# Designing a minibinder for an NlpC/P60 domain

The target is a bacterial NlpC/P60 domain-containing protein.

Target sequence: MVENAAALTGKVGYFWGGKSVCLGWDDRWGVPAVVTADGSDTTGTLVPFGLDCSGLVTWAAVNAAGDADALSAIGNGARDQYSRCTPMAWEDAQPGDLAFFSDLSHVGIVVGTTEAGTLEVVHCSKTLGGVVCSPDGATIGFALIGRPAFYQFYGET

Starting binder: MTQEEYQEFLKKLRKFFIKQKKRILKENGLDPDDERYIMTGGDGGPYSVELLLSEEEKERVLEEELKFEEENWLPLWRRR

Predicted complex (target, then binder):
Amino acid sequence: MVENAAALTGKVGYFWGGKSVCLGWDDRWGVPAVVTADGSDTTGTLVPFGLDCSGLVTWAAVNAAGDADALSAIGNGARDQYSRCTPMAWEDAQPGDLAFFSDLSHVGIVVGTTEAGTLEVVHCSKTLGGVVCSPDGATIGFALIGRPAFYQFYGET
Amino acid sequence: MTQEEYQEFLKKLRKFFIKQKKRILKENGLDPDDERYIMTGGDGGPYSVELLLSEEEKERVLEEELKFEEENWLPLWRRR
Repeated sequence: MVENAAALTGKVGYFWGGKSVCLGWDDRWGVPAVVTADGSDTTGTLVPFGLDCSGLVTWAAVNAAGDADALSAIGNGARDQYSRCTPMAWEDAQPGDLAFFSDLSHVGIVVGTTEAGTLEVVHCSKTLGGVVCSPDGATIGFALIGRPAFYQFYGET
Repeated sequence: MTQEEYQEFLKKLRKFFIKQKKRILKENGLDPDDERYIMTGGDGGPYSVELLLSEEEKERVLEEELKFEEENWLPLWRRR
């Protein structure tokens, strides 16, 4: 999962409700689309298609498994993805775990722990212009760690 | 639009959003370099910059974003 998500760093923009189960590059990315999902100021506007925070996690899981049905194991949307995780202590986070904001409004994928002891997280953020790797997840609001049950079905990749 | 043109647009978009957020933080008496607020925009959380804005200010901010995309992304798409 980590390698798949990290490969999109700087390459895919943020789109509210943007999901993908494509194996590899989704040809919709960067193409005009109307935001149809409710709950954003962008709802009803025409913007470049891309991924939202949980859409990156889903795409990374699909591509790690080589199987679009991995969506049913990893979940759809940040709250659903958290509900399919075993909660972990922050200090026990490992590469491939999911990191969440405390209100479950945002999700990313743990890359690892830096030499400085910070938790590095790859995630898709509107403010940061799409898929980015943040070297200190705690500073930007990540507070919860979940270990996806997905790995029990597909193994780590 | 080529993949390279799209990725260059995304770099410009990131800089645009950072500048917009710093302006909003400064206007609200906050530290414009506060990295916690960089994770704002519709994603939610306690440092969502949208929580600092009135409904009128939100509309203006959205118009700025859409204009930036119209000027910097849409012409590349239409040229093919």

All structures and outcomes here are computed predictions, plausible but never verified by measurement.

## Round 1

Problem: Is Thr40→Tyr + Glu65→Asp positive, negative or null for predicted affinity?

Solution: Strongly negative, most likely. Originally, the backbone of loop residue Thr40 hydrogen-bonds to target Thr127, and Glu65 in helix 3 forms a salt bridge with target Lys126. The variant has no reliable pose; perhaps the shorter aspartate cannot reach, or tyrosine crowds the loop.

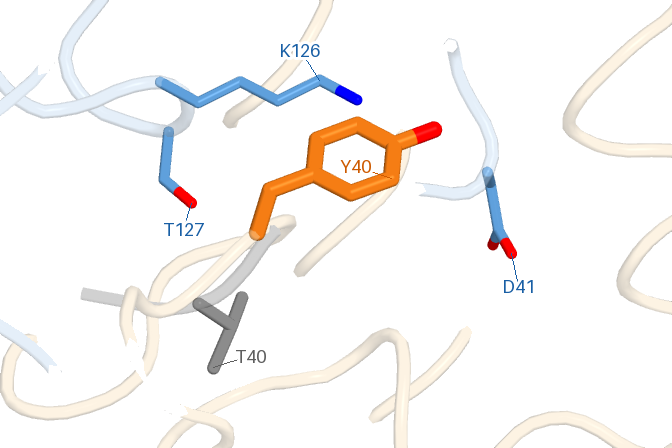
Thr40→Tyr overlaid on the earlier pose near target Lys126 and Thr127, with the old side chain gray, the new orange and target residues blue. Here and below, any dashes link polar atoms that lie close in one sampled model; the text counts only contacts that most of the models share.

## Round 2

Problem: Is the Leu62→Pro + Leu66→Thr variant predicted to bind worse?

Solution: Yes, far worse. These helix 3 leucines rest against target Asp41 and Thr45, respectively, and the variant cannot be placed confidently. Proline may disrupt the helix, while threonine offers less nonpolar surface.

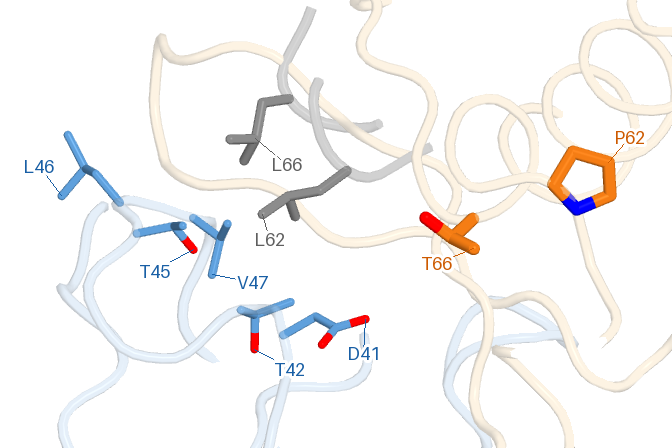
Leu62→Pro + Leu66→Thr overlaid on the earlier pose near target Asp41 and Thr45.

## Round 3

Problem: Does Phe9→Arg + Lys21→Phe make the modelled association less stable?

Solution: Yes, much less stable. In helix 1, Phe9 grazes target Pro48 and Lys21 lies against target Thr127. The variant's position is uncertain, possibly because Phe9 supports the binder's own fold or a rigid ring cannot replace flexible lysine.

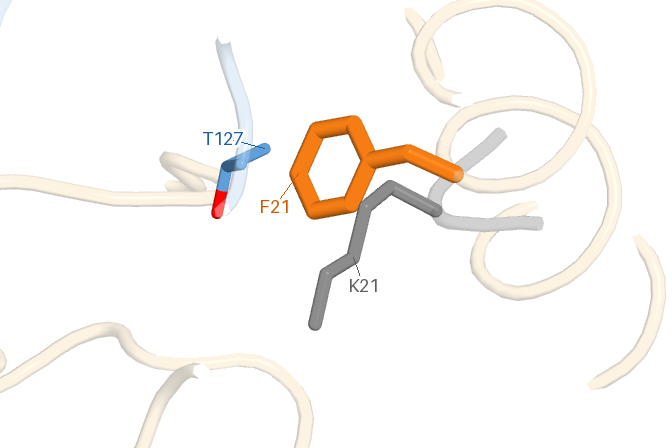
Lys21→Phe overlaid on the earlier pose beside target Thr127.

## Round 4

Problem: Is Leu10→Phe + Met39→Arg + Glu69→Thr expected to increase affinity?

Solution: No; a large decrease is expected. Leu10 in helix 1 fits against target Lys11, Val12 and Gly13, whereas Met39 in helix 2 and Glu69 in helix 3 make only glancing contacts. With no dependable new pose, the cause stays unresolved.

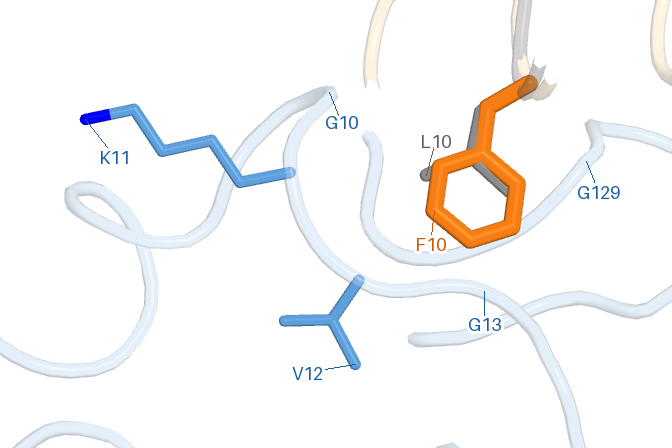
Leu10→Phe overlaid on the earlier pose near target Lys11, Val12 and Gly13.

## Round 5

Problem: In what direction, if any, would Gln3→Val + Asp43→Gln + Glu65→Asn move predicted binding?

Solution: Sharply downward. Gln3 in helix 1 leans on target Trp25, and loop residue Asp43 touches target His106 while its backbone hydrogen-bonds to target Ser105. No convincing pose emerges. Losing Glu65's charge beside target Lys126 is one plausible cause.

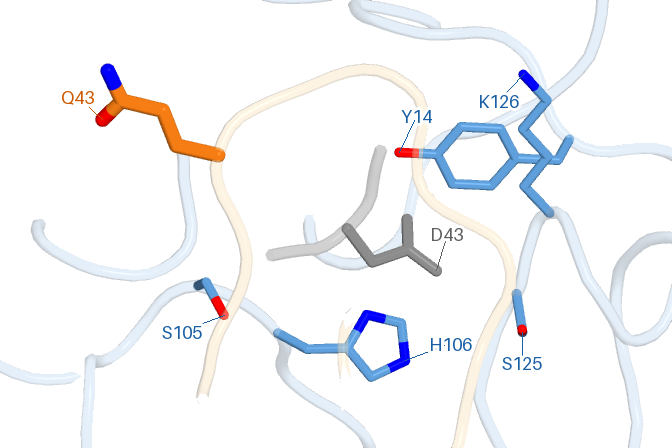
Asp43→Gln overlaid on the earlier pose near target Ser105 and His106.

## Round 6

Problem: How would you rate Phe17→Tyr + Glu35→Ser for predicted affinity: positive, negative or null?

Solution: Positive, most likely. Either ring at position 17 in helix 1 covers target Lys126 and Thr127. Serine in helix 2 gives up Glu35's faint contact with target Thr139 and Ile140. The gain may arise elsewhere: binder Met1 now meets target Gly30, and binder Thr40 hydrogen-bonds to the backbone of target Ile140. Both mutations enter the working design.

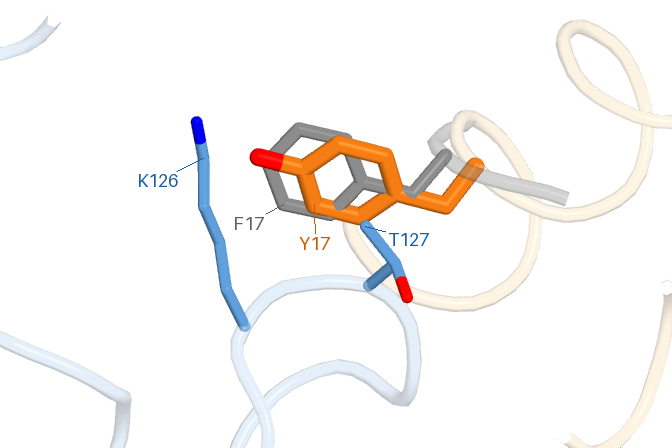
Phe17→Tyr beside target Lys126 and Thr127.

## Round 7

Problem: Should we expect the Gly41→Phe + Asp43→Asn variant to bind worse?

Solution: Yes, much worse. In the working design's loop, Gly41's backbone hydrogen-bonds to target Ser125, and Asp43 to target His106. The variant finds no trustworthy placement. A loop lying this close may need glycine's small size or aspartate's charge.

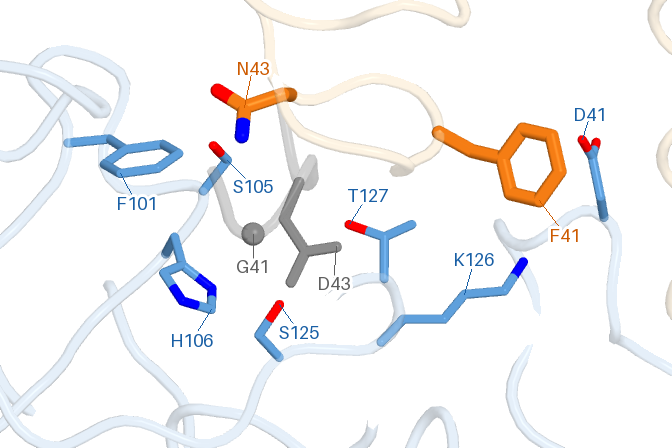
Gly41→Phe + Asp43→Asn overlaid on the earlier pose near target His106 and Ser125.

## Round 8

Problem: Does Phe9→Tyr + Glu65→Gln destabilize the predicted complex?

Solution: Yes, considerably, and its pose is uncertain. Tyrosine adds a hydroxyl where Phe9 brushes target Pro48. Glutamine keeps glutamate's length but cannot form the salt bridge to target Lys126. With the aspartate and asparagine variants, this suggests that charge and reach both matter, though position 65 never changes alone.

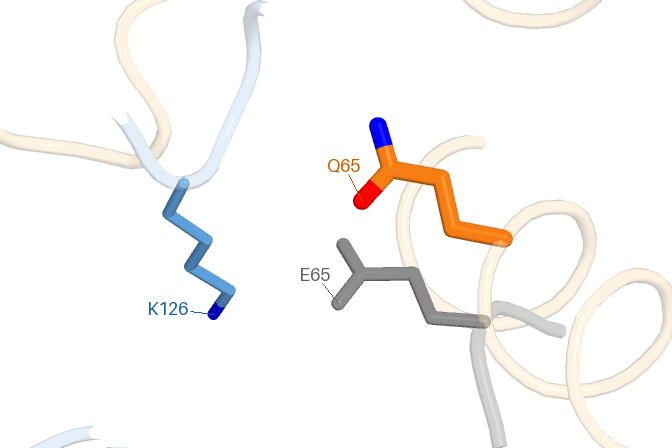
Glu65→Gln beside target Lys126.

## Round 9

Problem: Is higher affinity expected from Leu10→His + Arg36→Gln?

Solution: No; a steep fall is expected. Polar histidine may suit the stretch from target Lys11 to Gly13 less well than leucine, and glutamine shortens the helix 2 side chain resting on target Thr139. The pose is too uncertain to confirm either idea.

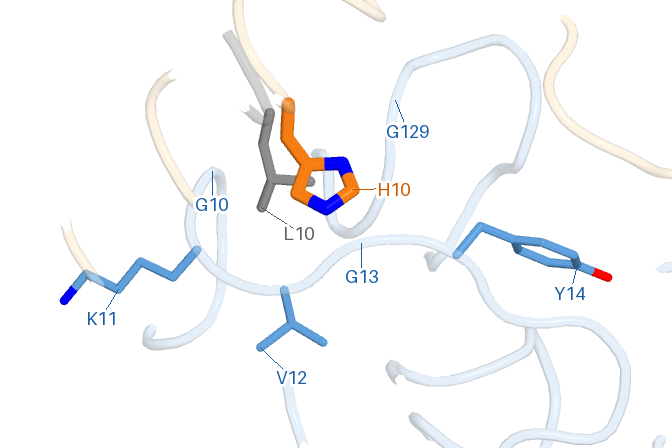
Leu10→His near target Lys11, Val12 and Gly13.

## Round 10

Problem: Which way, if at all, would Ser35→Glu + Leu51→Lys shift modelled binding?

Solution: Upward. The restored Glu35 just reaches target Ile140, while loop position 51 makes no lasting target contact with either side chain. Binder Gly45 gains a backbone hydrogen bond to target Asp103, and binder Arg14 loses one to the backbone of target Leu128. These contacts do not clearly explain the improvement. Both mutations join the working design.

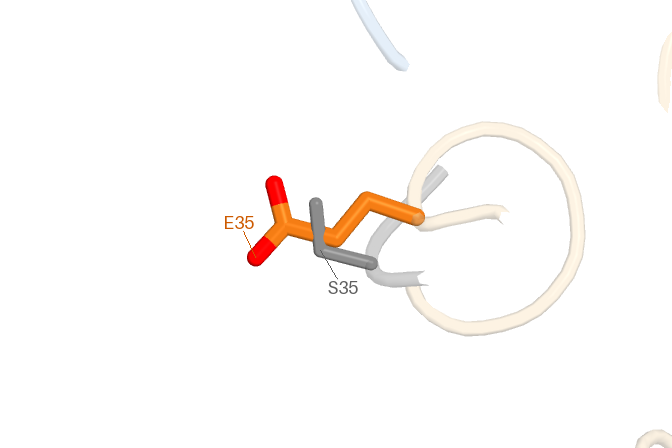
Ser35→Glu, with no target residue close enough to draw.

## Round 11

Problem: Would you call Met39→Trp + Trp73→Tyr positive, negative or null for computed affinity?

Solution: Very negative, most likely. Trp73 in helix 3 spans target Pro32, Leu46, Val47 and Pro48. The binder shifts, leaving Tyr73 against target Leu71, while Trp39 loses methionine's light touch on target Leu128 and Ile140. The nonpolar patch may need tryptophan's broad ring.

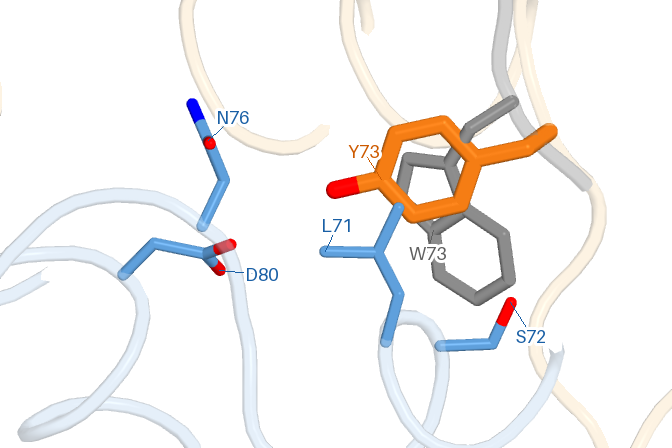
Trp73→Tyr near target Leu71 and Ser72, with the old binder overlaid on the new pose.

## Round 12

Problem: Is the Met39→Lys + Glu69→Tyr variant going to bind worse in the prediction?

Solution: Yes, substantially worse. Tyr69 settles onto target Val47 and Pro48, where glutamate only skims the valine. However, Lys39 puts a charge near nonpolar target Leu128 and Ile140, which may be costly. Binder Gly45 also loses its hydrogen bond to target Asp103.

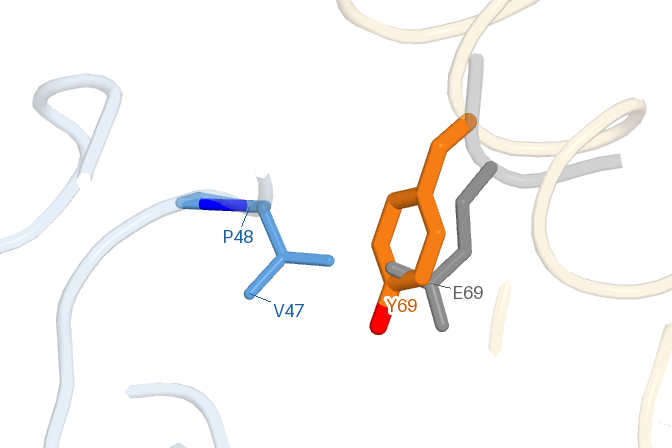
Glu69→Tyr beside target Val47 and Pro48.

## Round 13

Problem: Is association predicted to become less stable with Leu62→His + Trp73→Val?

Solution: Yes, far less stable. His62 still meets target Asp41, but the small Val73 no longer reaches target Val47. Despite some new packing elsewhere, binder Lys21 and Thr40 lose their hydrogen bonds to target Thr127. As in round 11, removing the large ring may unsettle the wider interface.

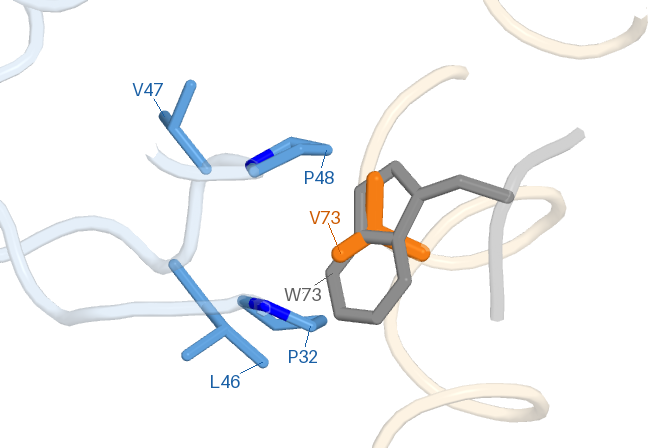
Trp73→Val near target Pro32, Leu46, Val47 and Pro48.

## Round 14

Problem: Is Leu10→Phe + Arg36→Lys expected to raise affinity?

Solution: No; a large drop is expected. Phe10 adds target Gly10 to leucine's contacts, but Lys36 hardly reaches target Thr139. Binder Tyr6 loses its hold on target Gly13 and Trp29, and binder Trp77 leaves target Val31. The bulkier ring may displace its neighbours, though the lysine could also be responsible.

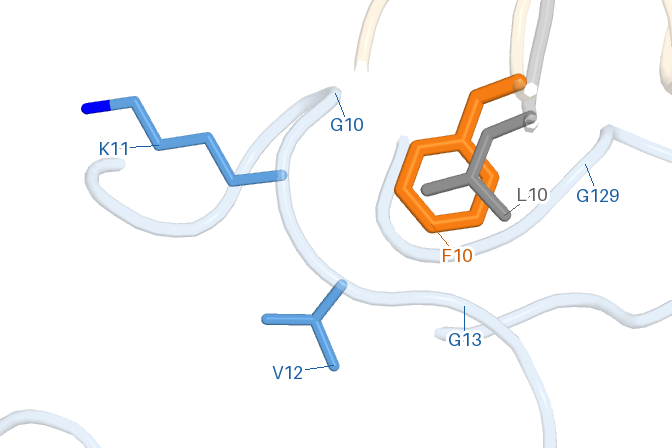
Leu10→Phe near target Gly10, Lys11, Val12 and Gly13.

## Round 15

Problem: In what direction, if any, does Glu35→Asp + Leu62→Lys take predicted binding?

Solution: Far downward. Lys62 lies against target Asp41 as leucine does, with no salt bridge despite the opposite charges, and Asp35 falls short of target Ile140. The binder's loop loses hydrogen bonds to target Ile140 and Asp103. Given the proline and histidine variants, position 62 may prefer a nonpolar helix former.

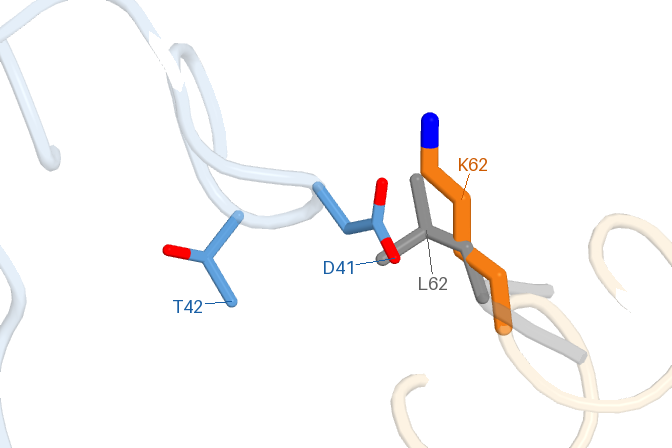
Leu62→Lys beside target Asp41 and Thr42.

## Round 16

Problem: For modelled affinity, is Tyr17→Phe + Met39→Leu + Glu69→Tyr positive, negative or null?

Solution: Positive, most likely. Phe17 keeps the contacts with target Lys126 and Thr127, Leu39 stays lightly against target Leu128 and Ile140, and Tyr69 again covers target Val47 and Pro48. Binder Tyr6 trades target Gly13 and Trp29 for Pro48. The contrast with round 12 suggests that leucine suits position 39 better than lysine, but position 17 differs too. The working design takes all three mutations.

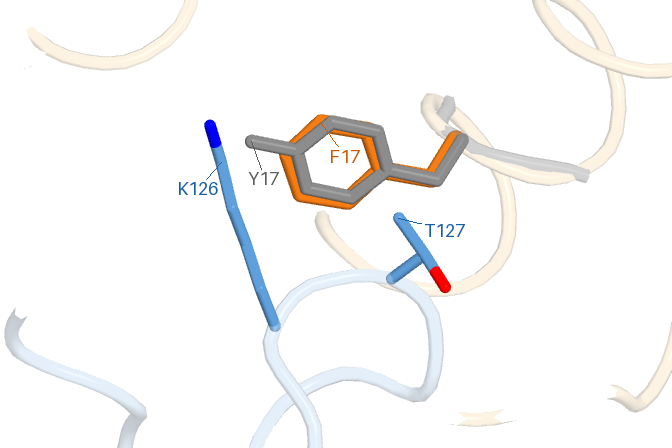
Tyr17→Phe beside target Lys126 and Thr127.

## Round 17

Problem: Is weaker binding predicted for the Gly44→Phe + Lys58→Tyr variant?

Solution: Yes, much weaker. Loop residue Gly44 sits lightly by target Phe101, Asp103 and Ser105, whereas Phe44 meets target Trp16. Tyr58 in helix 3 presses on target Asp41, which lysine only grazes. The binder moves and its Tyr47 leaves target Ile140, suggesting that the added bulk does not fit the earlier pose.

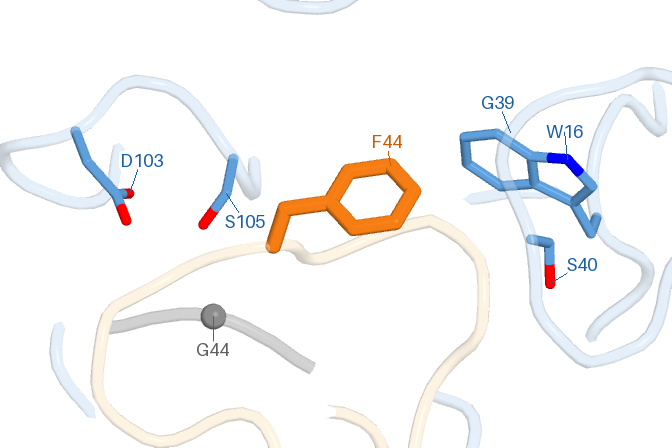
Gly44→Phe near target Trp16, Asp103 and Ser105.

## What the predictions favor

The best design comes from round 16. It differs from the start by Met39→Leu + Leu51→Lys + Glu69→Tyr and is predicted to bind far better, with a confidently modelled interface.

Final binder: MTQEEYQEFLKKLRKFFIKQKKRILKENGLDPDDERYILTGGDGGPYSVEKLLSEEEKERVLEEELKFYEENWLPLWRRR

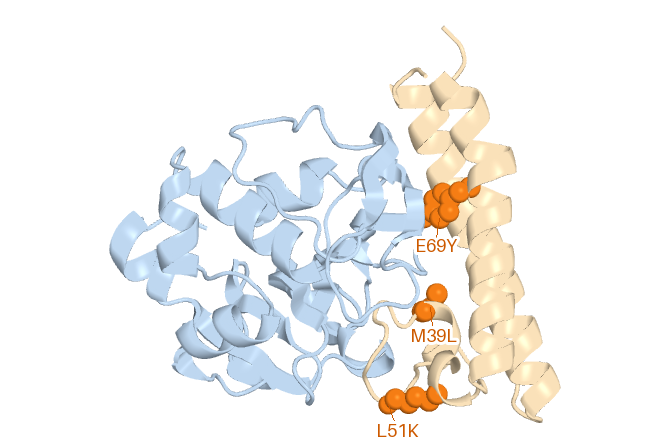
The final complex, with the target pale blue, the binder pale orange and side chains that differ from the start as orange spheres.

Because mutations always come in groups, the preference at each position is an inference. In helix 1, the predictions favor leucine at 10 against target Lys11 to Gly13, and phenylalanine or tyrosine at 17 over target Lys126 and Thr127. In helix 3, they favor leucines at 62 and 66, glutamate at 65 to pair with target Lys126, and tryptophan at 73 on target Pro32, Val47 and Pro48. Tyrosine at 69 can extend that patch, at least alongside binder Leu39 and Phe17.

Between these helices, the predictions favor arginine at 36, an uncharged aliphatic side chain at 39, and a loop that keeps Thr40, Asp43 and its glycines, with backbone hydrogen bonds to target Thr127, Ser125 and Asp103. They argue against large rings in that loop or at 10, a positive charge at 39, a smaller residue at 73, and shortening or neutralizing Glu65.